# Side-chain substitutions in a minibinder against UPF0250 protein PP_4802

The starting design was an 86-residue helical minibinder that lay against UPF0250 protein PP_4802 mainly through its first and third helices. All structures and binding effects described here came from calculation, not experiment.

Target sequence: MSEPDVKSHKIEFPCDDYPIKVIGDTVVGFKDMVIEVLSKHAKVDLSTLAERQSKEGKYTTVQLHIVAESENQLHDINSALRATGIVKMVL

Starting design: SEEEELEAVEEEVDEGLLDVILRLEKGEISVEEAVREIARILRRAKRKERKIRRYLRIAVLHIRFQMPGLSEEDYERLLRVVDEPN

Co-folded model of the target and the binder:
Amino acid sequence: MSEPDVKSHKIEFPCDDYPIKVIGDTVVGFKDMVIEVLSKHAKVDLSTLAERQSKEGKYTTVQLHIVAESENQLHDINSALRATGIVKMVL
Amino acid sequence: SEEEELEAVEEEVDEGLLDVILRLEKGEISVEEAVREIARILRRAKRKERKIRRYLRIAVLHIRFQMPGLSEEDYERLLRVVDEPN
């Protein structure tokens, strides 16, 4: 039994401004692919889009806010991104 | 600024998490080793521990999505390292 409220560490749904990060191999069109996949599953806020590369340029990170409605939605997003073969980690 | 410092910490955490996830997927490290690495990330967070702990809980959720072969027991081990205060 936890006296500290475990909920303080859980994602509360819906989350209107969920900051999702997608990290994958640096390839042409990585950002556009990420946006396309996310848009099929969630409302995206393109005004929050940020893109950066790792120190050696091997990986690219795309970050933006989405409206996250459920854990299952996040699972579906993770699966769809991983299915591309170039996404290594979703956060 | 504090926000710039948090962003720099998150970038460092991302690099460490990517290493953990890639090596765990390849079988190069065990779940026990991954737990120790995540705990190390939390220790380095120092006064930012609360924010990094919340961030890492999200990471553990995505590890479960990404590695469906993990046993429920192993997932719970990962979750405990980010849920319990140290």

On binder helix 1, Glu10, Glu11 and Asp14 formed salt bridges with the target's Lys21 and Arg52, while Leu17, Leu18 and Ile21 covered its Met89. On helix 3, Ile58 and His62 met the target's terminal Leu91, and Phe65 rested against a target helix. Each candidate was made from, and compared with, the best design so far, called the parent.

## 1. Arg57Glu + Ile58Gln + Phe65Ser + Asp83Ser

According to the prediction, Arg57Glu + Ile58Gln + Phe65Ser + Asp83Ser made the binder worse at holding the target. Positions 57 and 83 lost their hydrogen bonds to the target's His9, and Gln58 gave up the nonpolar contacts of isoleucine. Phe65 had spanned the target's Glu71, Leu74, His75 and Asn78, whereas serine only grazed His75. Reduced burial probably contributed, although no substitution was isolated.

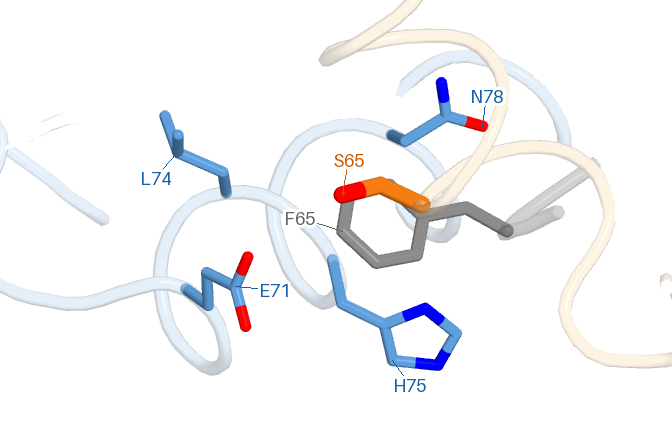
Phe65Ser beside target Glu71, Leu74, His75 and Asn78, with the old side chain gray, the new one orange and target residues blue. These views use one predicted model apiece and draw its polar contacts as dashes; the text follows the consensus of the predictions, so the two can differ.

## 2. Leu22Val

The predicted binding outcome for Leu22Val, relative to the parent, was a loss. Leu22, on helix 1, had leaned against the target's Lys88, which the shorter valine apparently could not reach. Binder Ile58 also lost contact with target Tyr18 and Leu91, so the cost may not have been purely local.

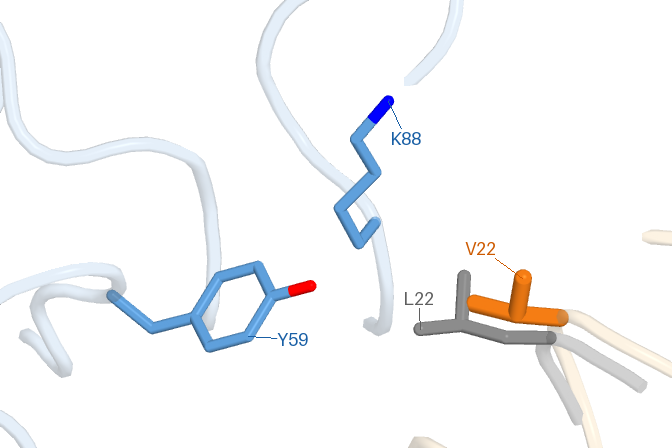
Leu22Val with target Tyr59 and Lys88.

## 3. Phe65Tyr

The modelled grip of the Phe65Tyr variant loosened. Tyrosine kept the ring's contacts with the target helix and reached target Ile11, but the binder shifted, breaking the salt bridge from its Glu10 to target Lys21. The added hydroxyl may have been hard to accommodate in the original position.

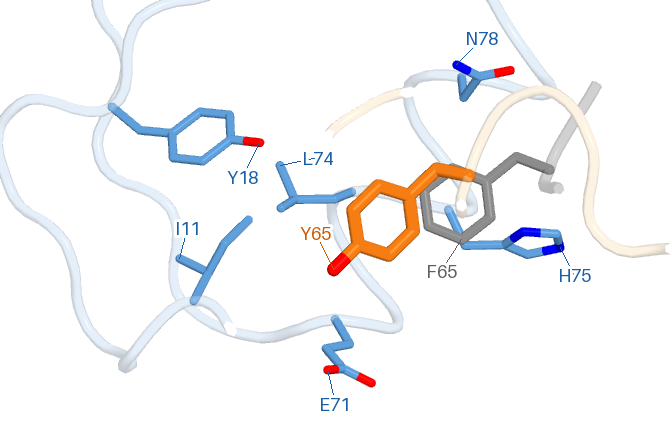
Phe65Tyr with target Ile11, Tyr18, Glu71, Leu74, His75 and Asn78.

## 4. Glu15Arg

With Glu15Arg, predicted affinity worsened. Glu15, on helix 1, had only brushed the target's Lys55, and arginine found no lasting partner. The contacts explain little, though reversing the charge near a lysine may have removed a favorable attraction.

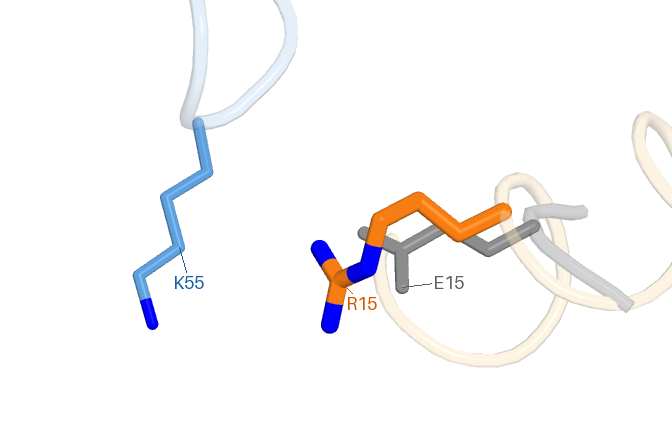
Glu15Arg with target Lys55.

## 5. Ala59Phe

Ala59Phe was predicted to make the binder better at holding the target. Alanine, on helix 3, had scarcely reached the target's Leu91, while phenylalanine lay against both Leu91 and Met89. The ring probably filled spare room over this hydrophobic strand, outweighing the lost hydrogen bond between binder Arg57 and the target's His9 backbone. This candidate became the parent.

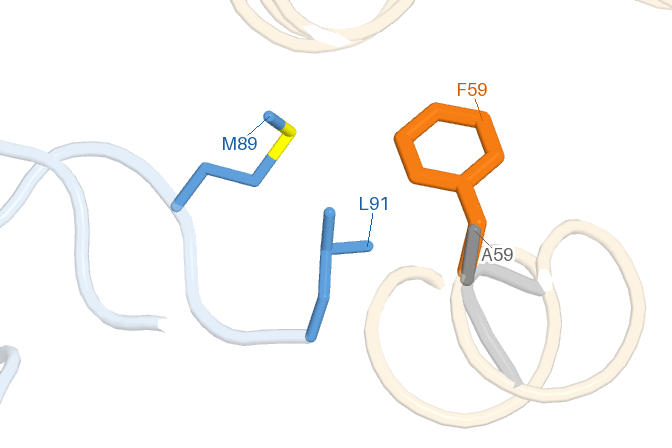
Ala59Phe with target Met89 and Leu91.

## 6. Ile58Val + His62Asn + Phe65Ser + Glu76Trp

For Ile58Val + His62Asn + Phe65Ser + Glu76Trp, the computed binding outcome was a large loss. The three smaller side chains on helix 3 all disengaged, and the binder shifted. Among the losses were His62's hydrogen bond to target Asn78 and its packing against Val90 and Leu91. Position 76 had no stable target contact before or after, so the thinning of helix 3 was the likelier cause.

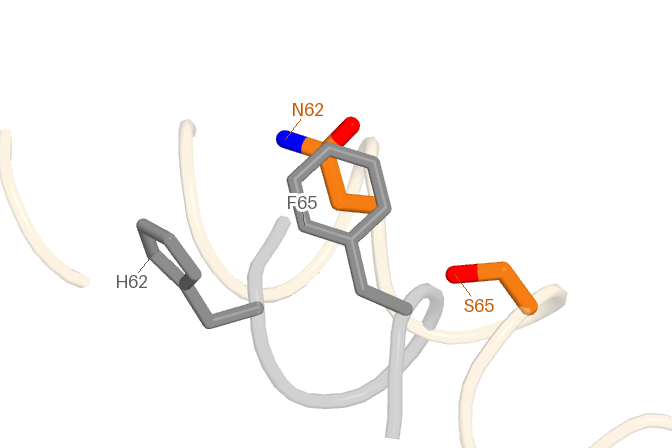
His62Asn and Phe65Ser, with the old binder laid onto the new pose and no target residue near enough to draw.

## 7. Leu18Trp + Arg57His + Ile58Val + Asp83Tyr

The predicted grip of the Leu18Trp + Arg57His + Ile58Val + Asp83Tyr variant loosened greatly. Leu18 had fitted against target Tyr59 and Met89; tryptophan left Met89 and spread to Ile23, Gly24 and Lys88 as the binder moved. Val58 retained isoleucine's partners, His57 exchanged target His9 for Ile11, and Tyr83 lacked aspartate's hydrogen bond to His9. Excess bulk at position 18 was a plausible but unisolated cause.

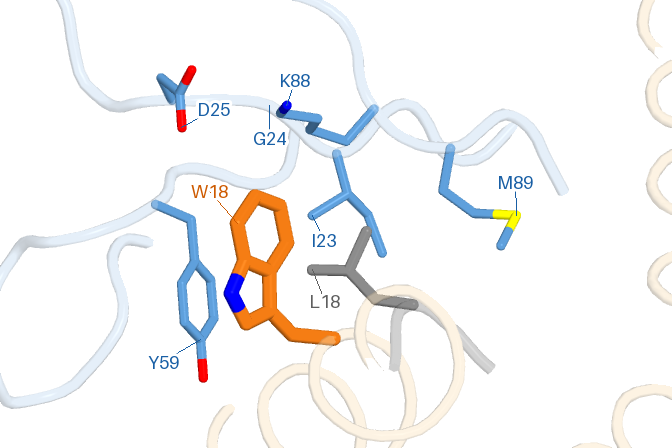
Leu18Trp with target Ile23, Gly24, Asp25, Tyr59, Lys88 and Met89.

## 8. Ile21Phe

Ile21Phe lowered the predicted affinity. The ring on helix 1 met the target's Met89, just as isoleucine had, and gained no new partner. Meanwhile binder Asp14 lost contact with target Ile23, and binder Gln66 lost its hydrogen bond to the target's Lys88 backbone. In this parent, the extra volume seemed to disturb other contacts without compensation.

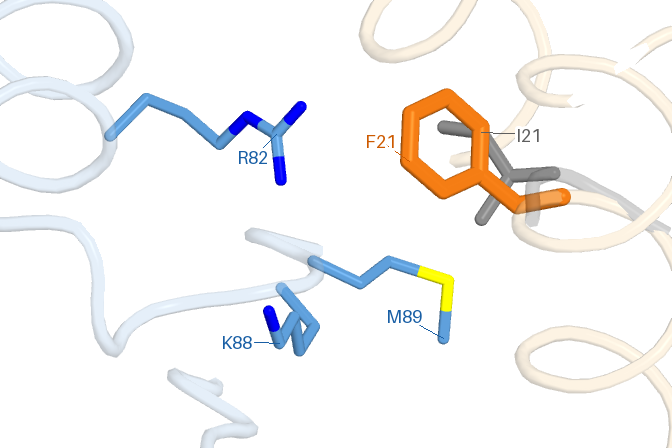
Ile21Phe with target Arg82, Lys88 and Met89.

## 9. Phe65Tyr

According to the prediction, Phe65Tyr, now tried alongside Phe59, made the binder far worse at holding the target. Tyrosine formed a hydrogen bond to target Glu71 but no longer packed against it or Leu74, and binder Leu61 also left Glu71. The polar bond apparently could not repay the lost packing.

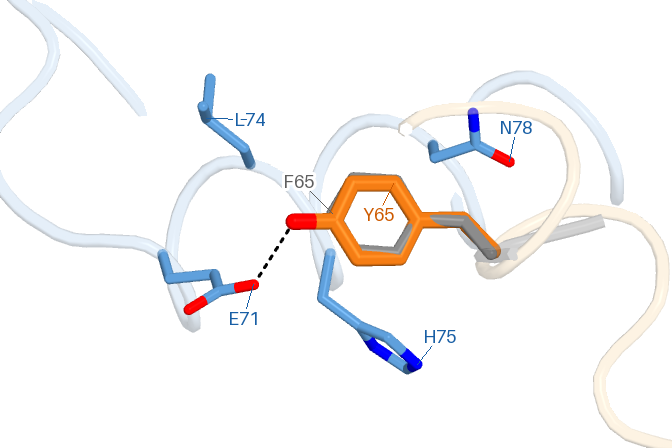
Phe65Tyr with target Glu71, Leu74, His75 and Asn78.

## 10. Leu18Asp

Against the parent, the predicted binding outcome for Leu18Asp was a large loss, and no reliable bound arrangement emerged. Leucine had lain against target Tyr59 and Met89. Burying a carboxylate there would strip it of water without an adequate replacement, which probably explains the result.

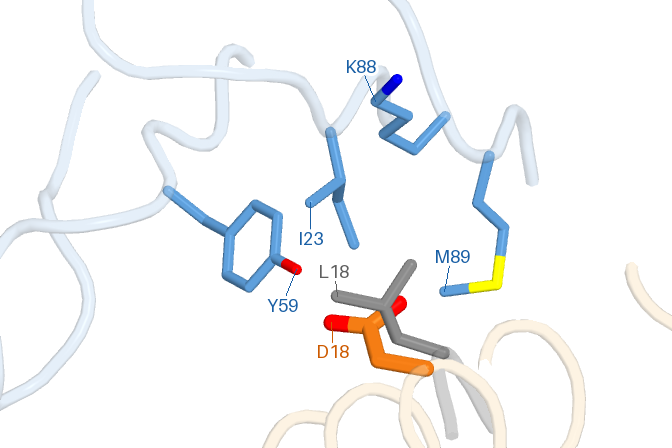
Leu18Asp, laid onto the parent's pose, with target Ile23, Tyr59, Lys88 and Met89.

## 11. Leu79Arg

The computed grip of the Leu79Arg variant tightened. Leu79, on helix 4, had touched the target's His9, whereas arginine made no persistent target contact. Binder Ile58 regained contact with target Ile11, but the contacts offer no clear explanation for the improvement. The substitution was carried forward.

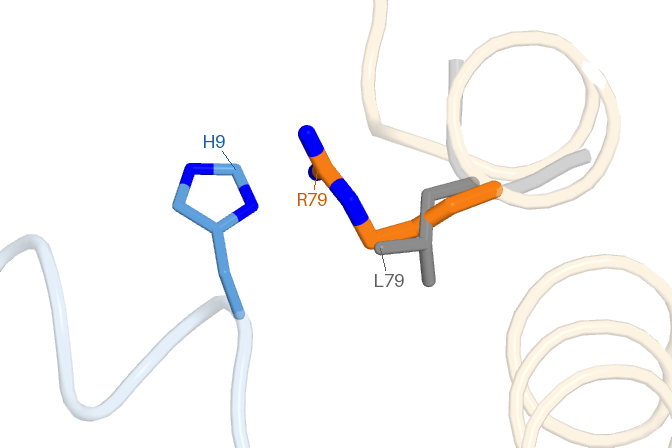
Leu79Arg with target His9.

## 12. Phe65Leu

With Phe65Leu, predicted affinity fell sharply. Leucine kept target His75 and Asn78 but lost Glu71 and Leu74, and new hydrogen bonds from binder His62 and Gln66 to the target's Val90 backbone did not compensate. Together with the tyrosine candidates, this suggested that the site favored a broad, flat ring without a polar tip.

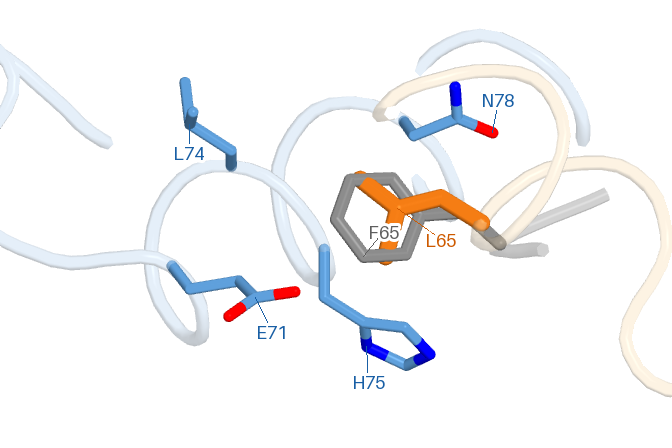
Phe65Leu with target Glu71, Leu74, His75 and Asn78.

## 13. Leu17Glu + Leu18Phe + Phe59Leu + Gln66Glu

Leu17Glu + Leu18Phe + Phe59Leu + Gln66Glu was predicted to leave the binder far worse at holding the target. The binder adopted a different orientation. Glu17 abandoned target Met89, and Glu66 lacked glutamine's hydrogen bond to the target's Lys88 backbone. Phe18 added target Ile23, and Leu59 still met Met89 and Leu91. New charges beside a hydrophobic patch may have been costly, but the effects could not be separated.

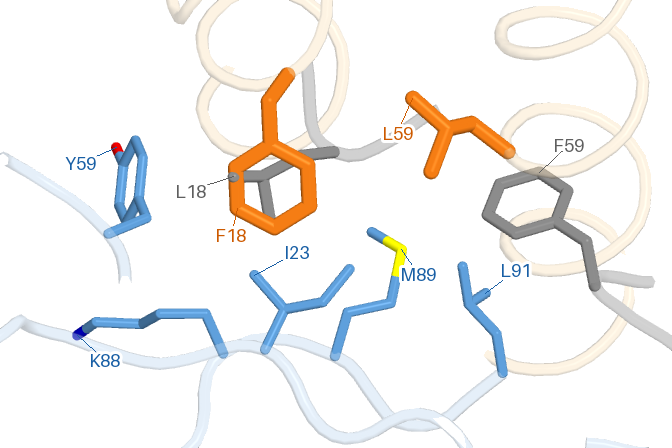
Leu18Phe and Phe59Leu with target Ile23, Tyr59, Lys88, Met89 and Leu91.

## 14. Ile21Phe

For Ile21Phe in the Arg79 parent, the computed binding outcome was essentially a wash. This time the ring reached target Arg82 as well as Met89, and binder His62 and Gln66 gained hydrogen bonds, while Leu17 and Ile58 lost packing. Its effect seemed to depend on the surrounding sequence. The parent was retained.

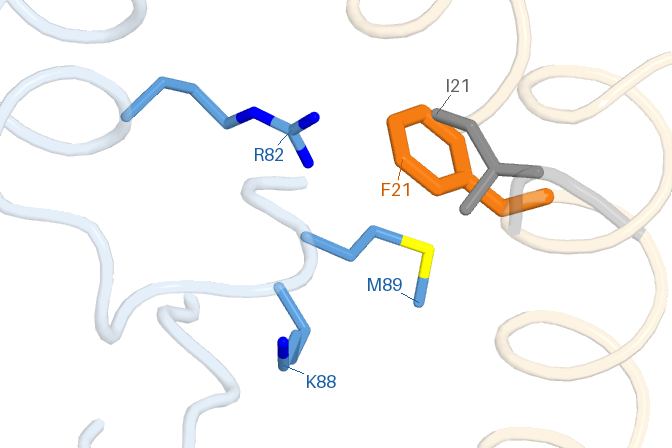
Ile21Phe with target Arg82, Lys88 and Met89.

## 15. Glu11Ile

The predicted grip of the Glu11Ile variant loosened greatly. Isoleucine still lay against the target's Arg52 but could not form glutamate's salt bridge. The binder shifted, pulling its Phe59 away from target Met89 and Leu91. That charge pair on helix 1 probably helped to position the whole interface.

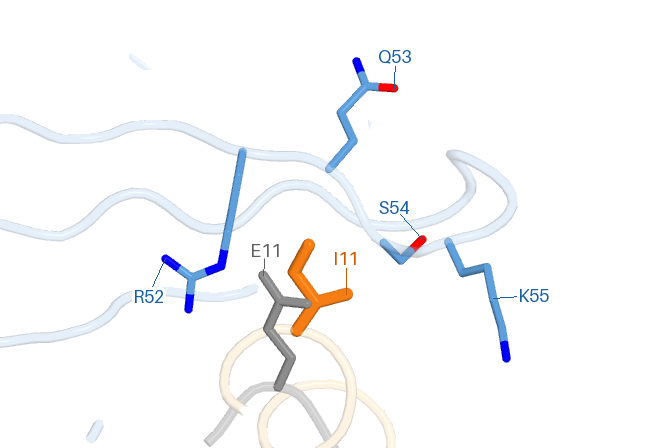
Glu11Ile with target Arg52, Gln53, Ser54 and Lys55.

## 16. Ile21Phe + Glu25Ser + Ile58Arg + Glu76Arg

With Ile21Phe + Glu25Ser + Ile58Arg + Glu76Arg, predicted affinity improved. Ile58 had packed against target Ile11 and Leu91; arginine instead lay along Pro19 and hydrogen-bonded to the backbones of Pro19 and Leu91. Its long, positively charged side chain may have suited those backbone oxygens, although no candidate tested it alone. Phe21 stayed on target Met89, Ser25 gave up the salt bridge to target Arg82, and Arg76 remained unengaged. All four substitutions entered the parent.

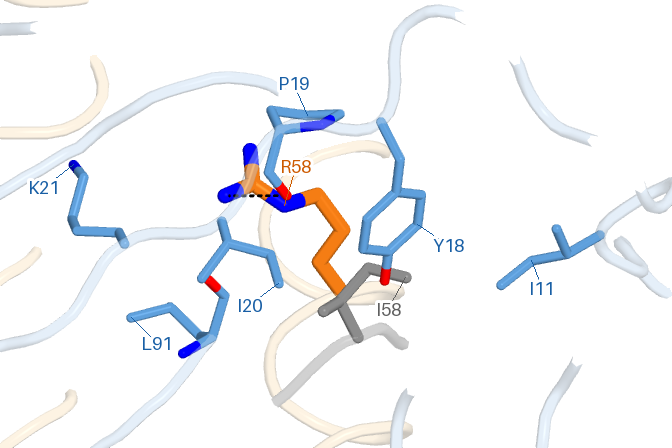
Ile58Arg with target Ile11, Tyr18, Pro19, Ile20, Lys21 and Leu91.

## 17. Leu17Lys + Tyr55Phe + Arg58Leu + Glu84Ile

According to the prediction, Leu17Lys + Tyr55Phe + Arg58Leu + Glu84Ile made the binder far worse at holding the target. The complex could not be modelled with confidence. Phe55 lacked the hydroxyl that had bonded to target Lys21, and Leu58 could not reproduce arginine's bonds to the target backbone. Lys17 put charge near target Met89 and Leu91, while position 84 had been uninvolved. Any of these, or their combination, could have been responsible.

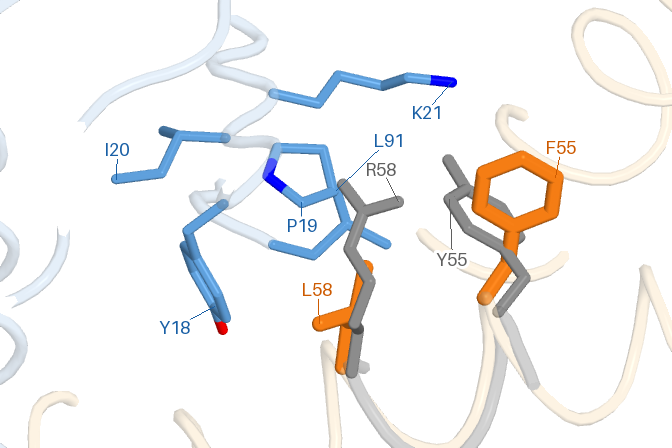
Arg58Leu and Tyr55Phe, laid onto the parent's pose, with target Tyr18, Pro19, Ile20, Lys21 and Leu91.

## The final design and the target's preferences

Candidate 16 was the best overall, carrying Ile21Phe + Glu25Ser + Ile58Arg + Ala59Phe + Glu76Arg + Leu79Arg. It was predicted to bind far better than the starting design, with a confidently modelled interface.

Final design: SEEEELEAVEEEVDEGLLDVFLRLSKGEISVEEAVREIARILRRAKRKERKIRRYLRRFVLHIRFQMPGLSEEDYRRLRRVVDEPN

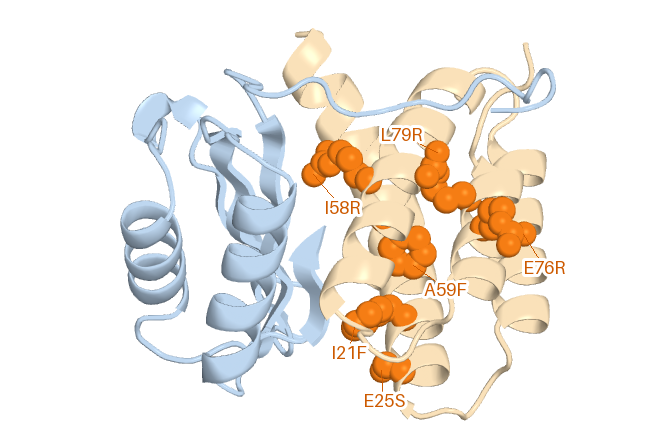
The final complex, with the target pale blue, the binder pale orange and side chains that differ from the start as orange spheres.

The predictions favored hydrophobic cover over the target's Met89 and Leu91, supplied by binder Leu18, Phe21 and Phe59. Against the target helix from Glu71 to Asn78, they favored phenylalanine at binder position 65 over tyrosine or leucine.

Around this core, the favored design set acidic Glu10, Glu11 and Asp14 against target Lys21 and Arg52, with direct evidence for Glu11. Binder Tyr55, Arg58, His62 and Gln66 supplied hydrogen bonds to target Lys21, Tyr18, Asn78 and exposed backbone, though their individual worth was not established. Arginine was preferred to leucine at binder position 79, for unclear reasons.

The predictions argued against burying charge at binder position 18, removing the acid at 11, reversing the charge at 15, shortening Leu22 to valine, or shrinking several helix 3 contact residues together.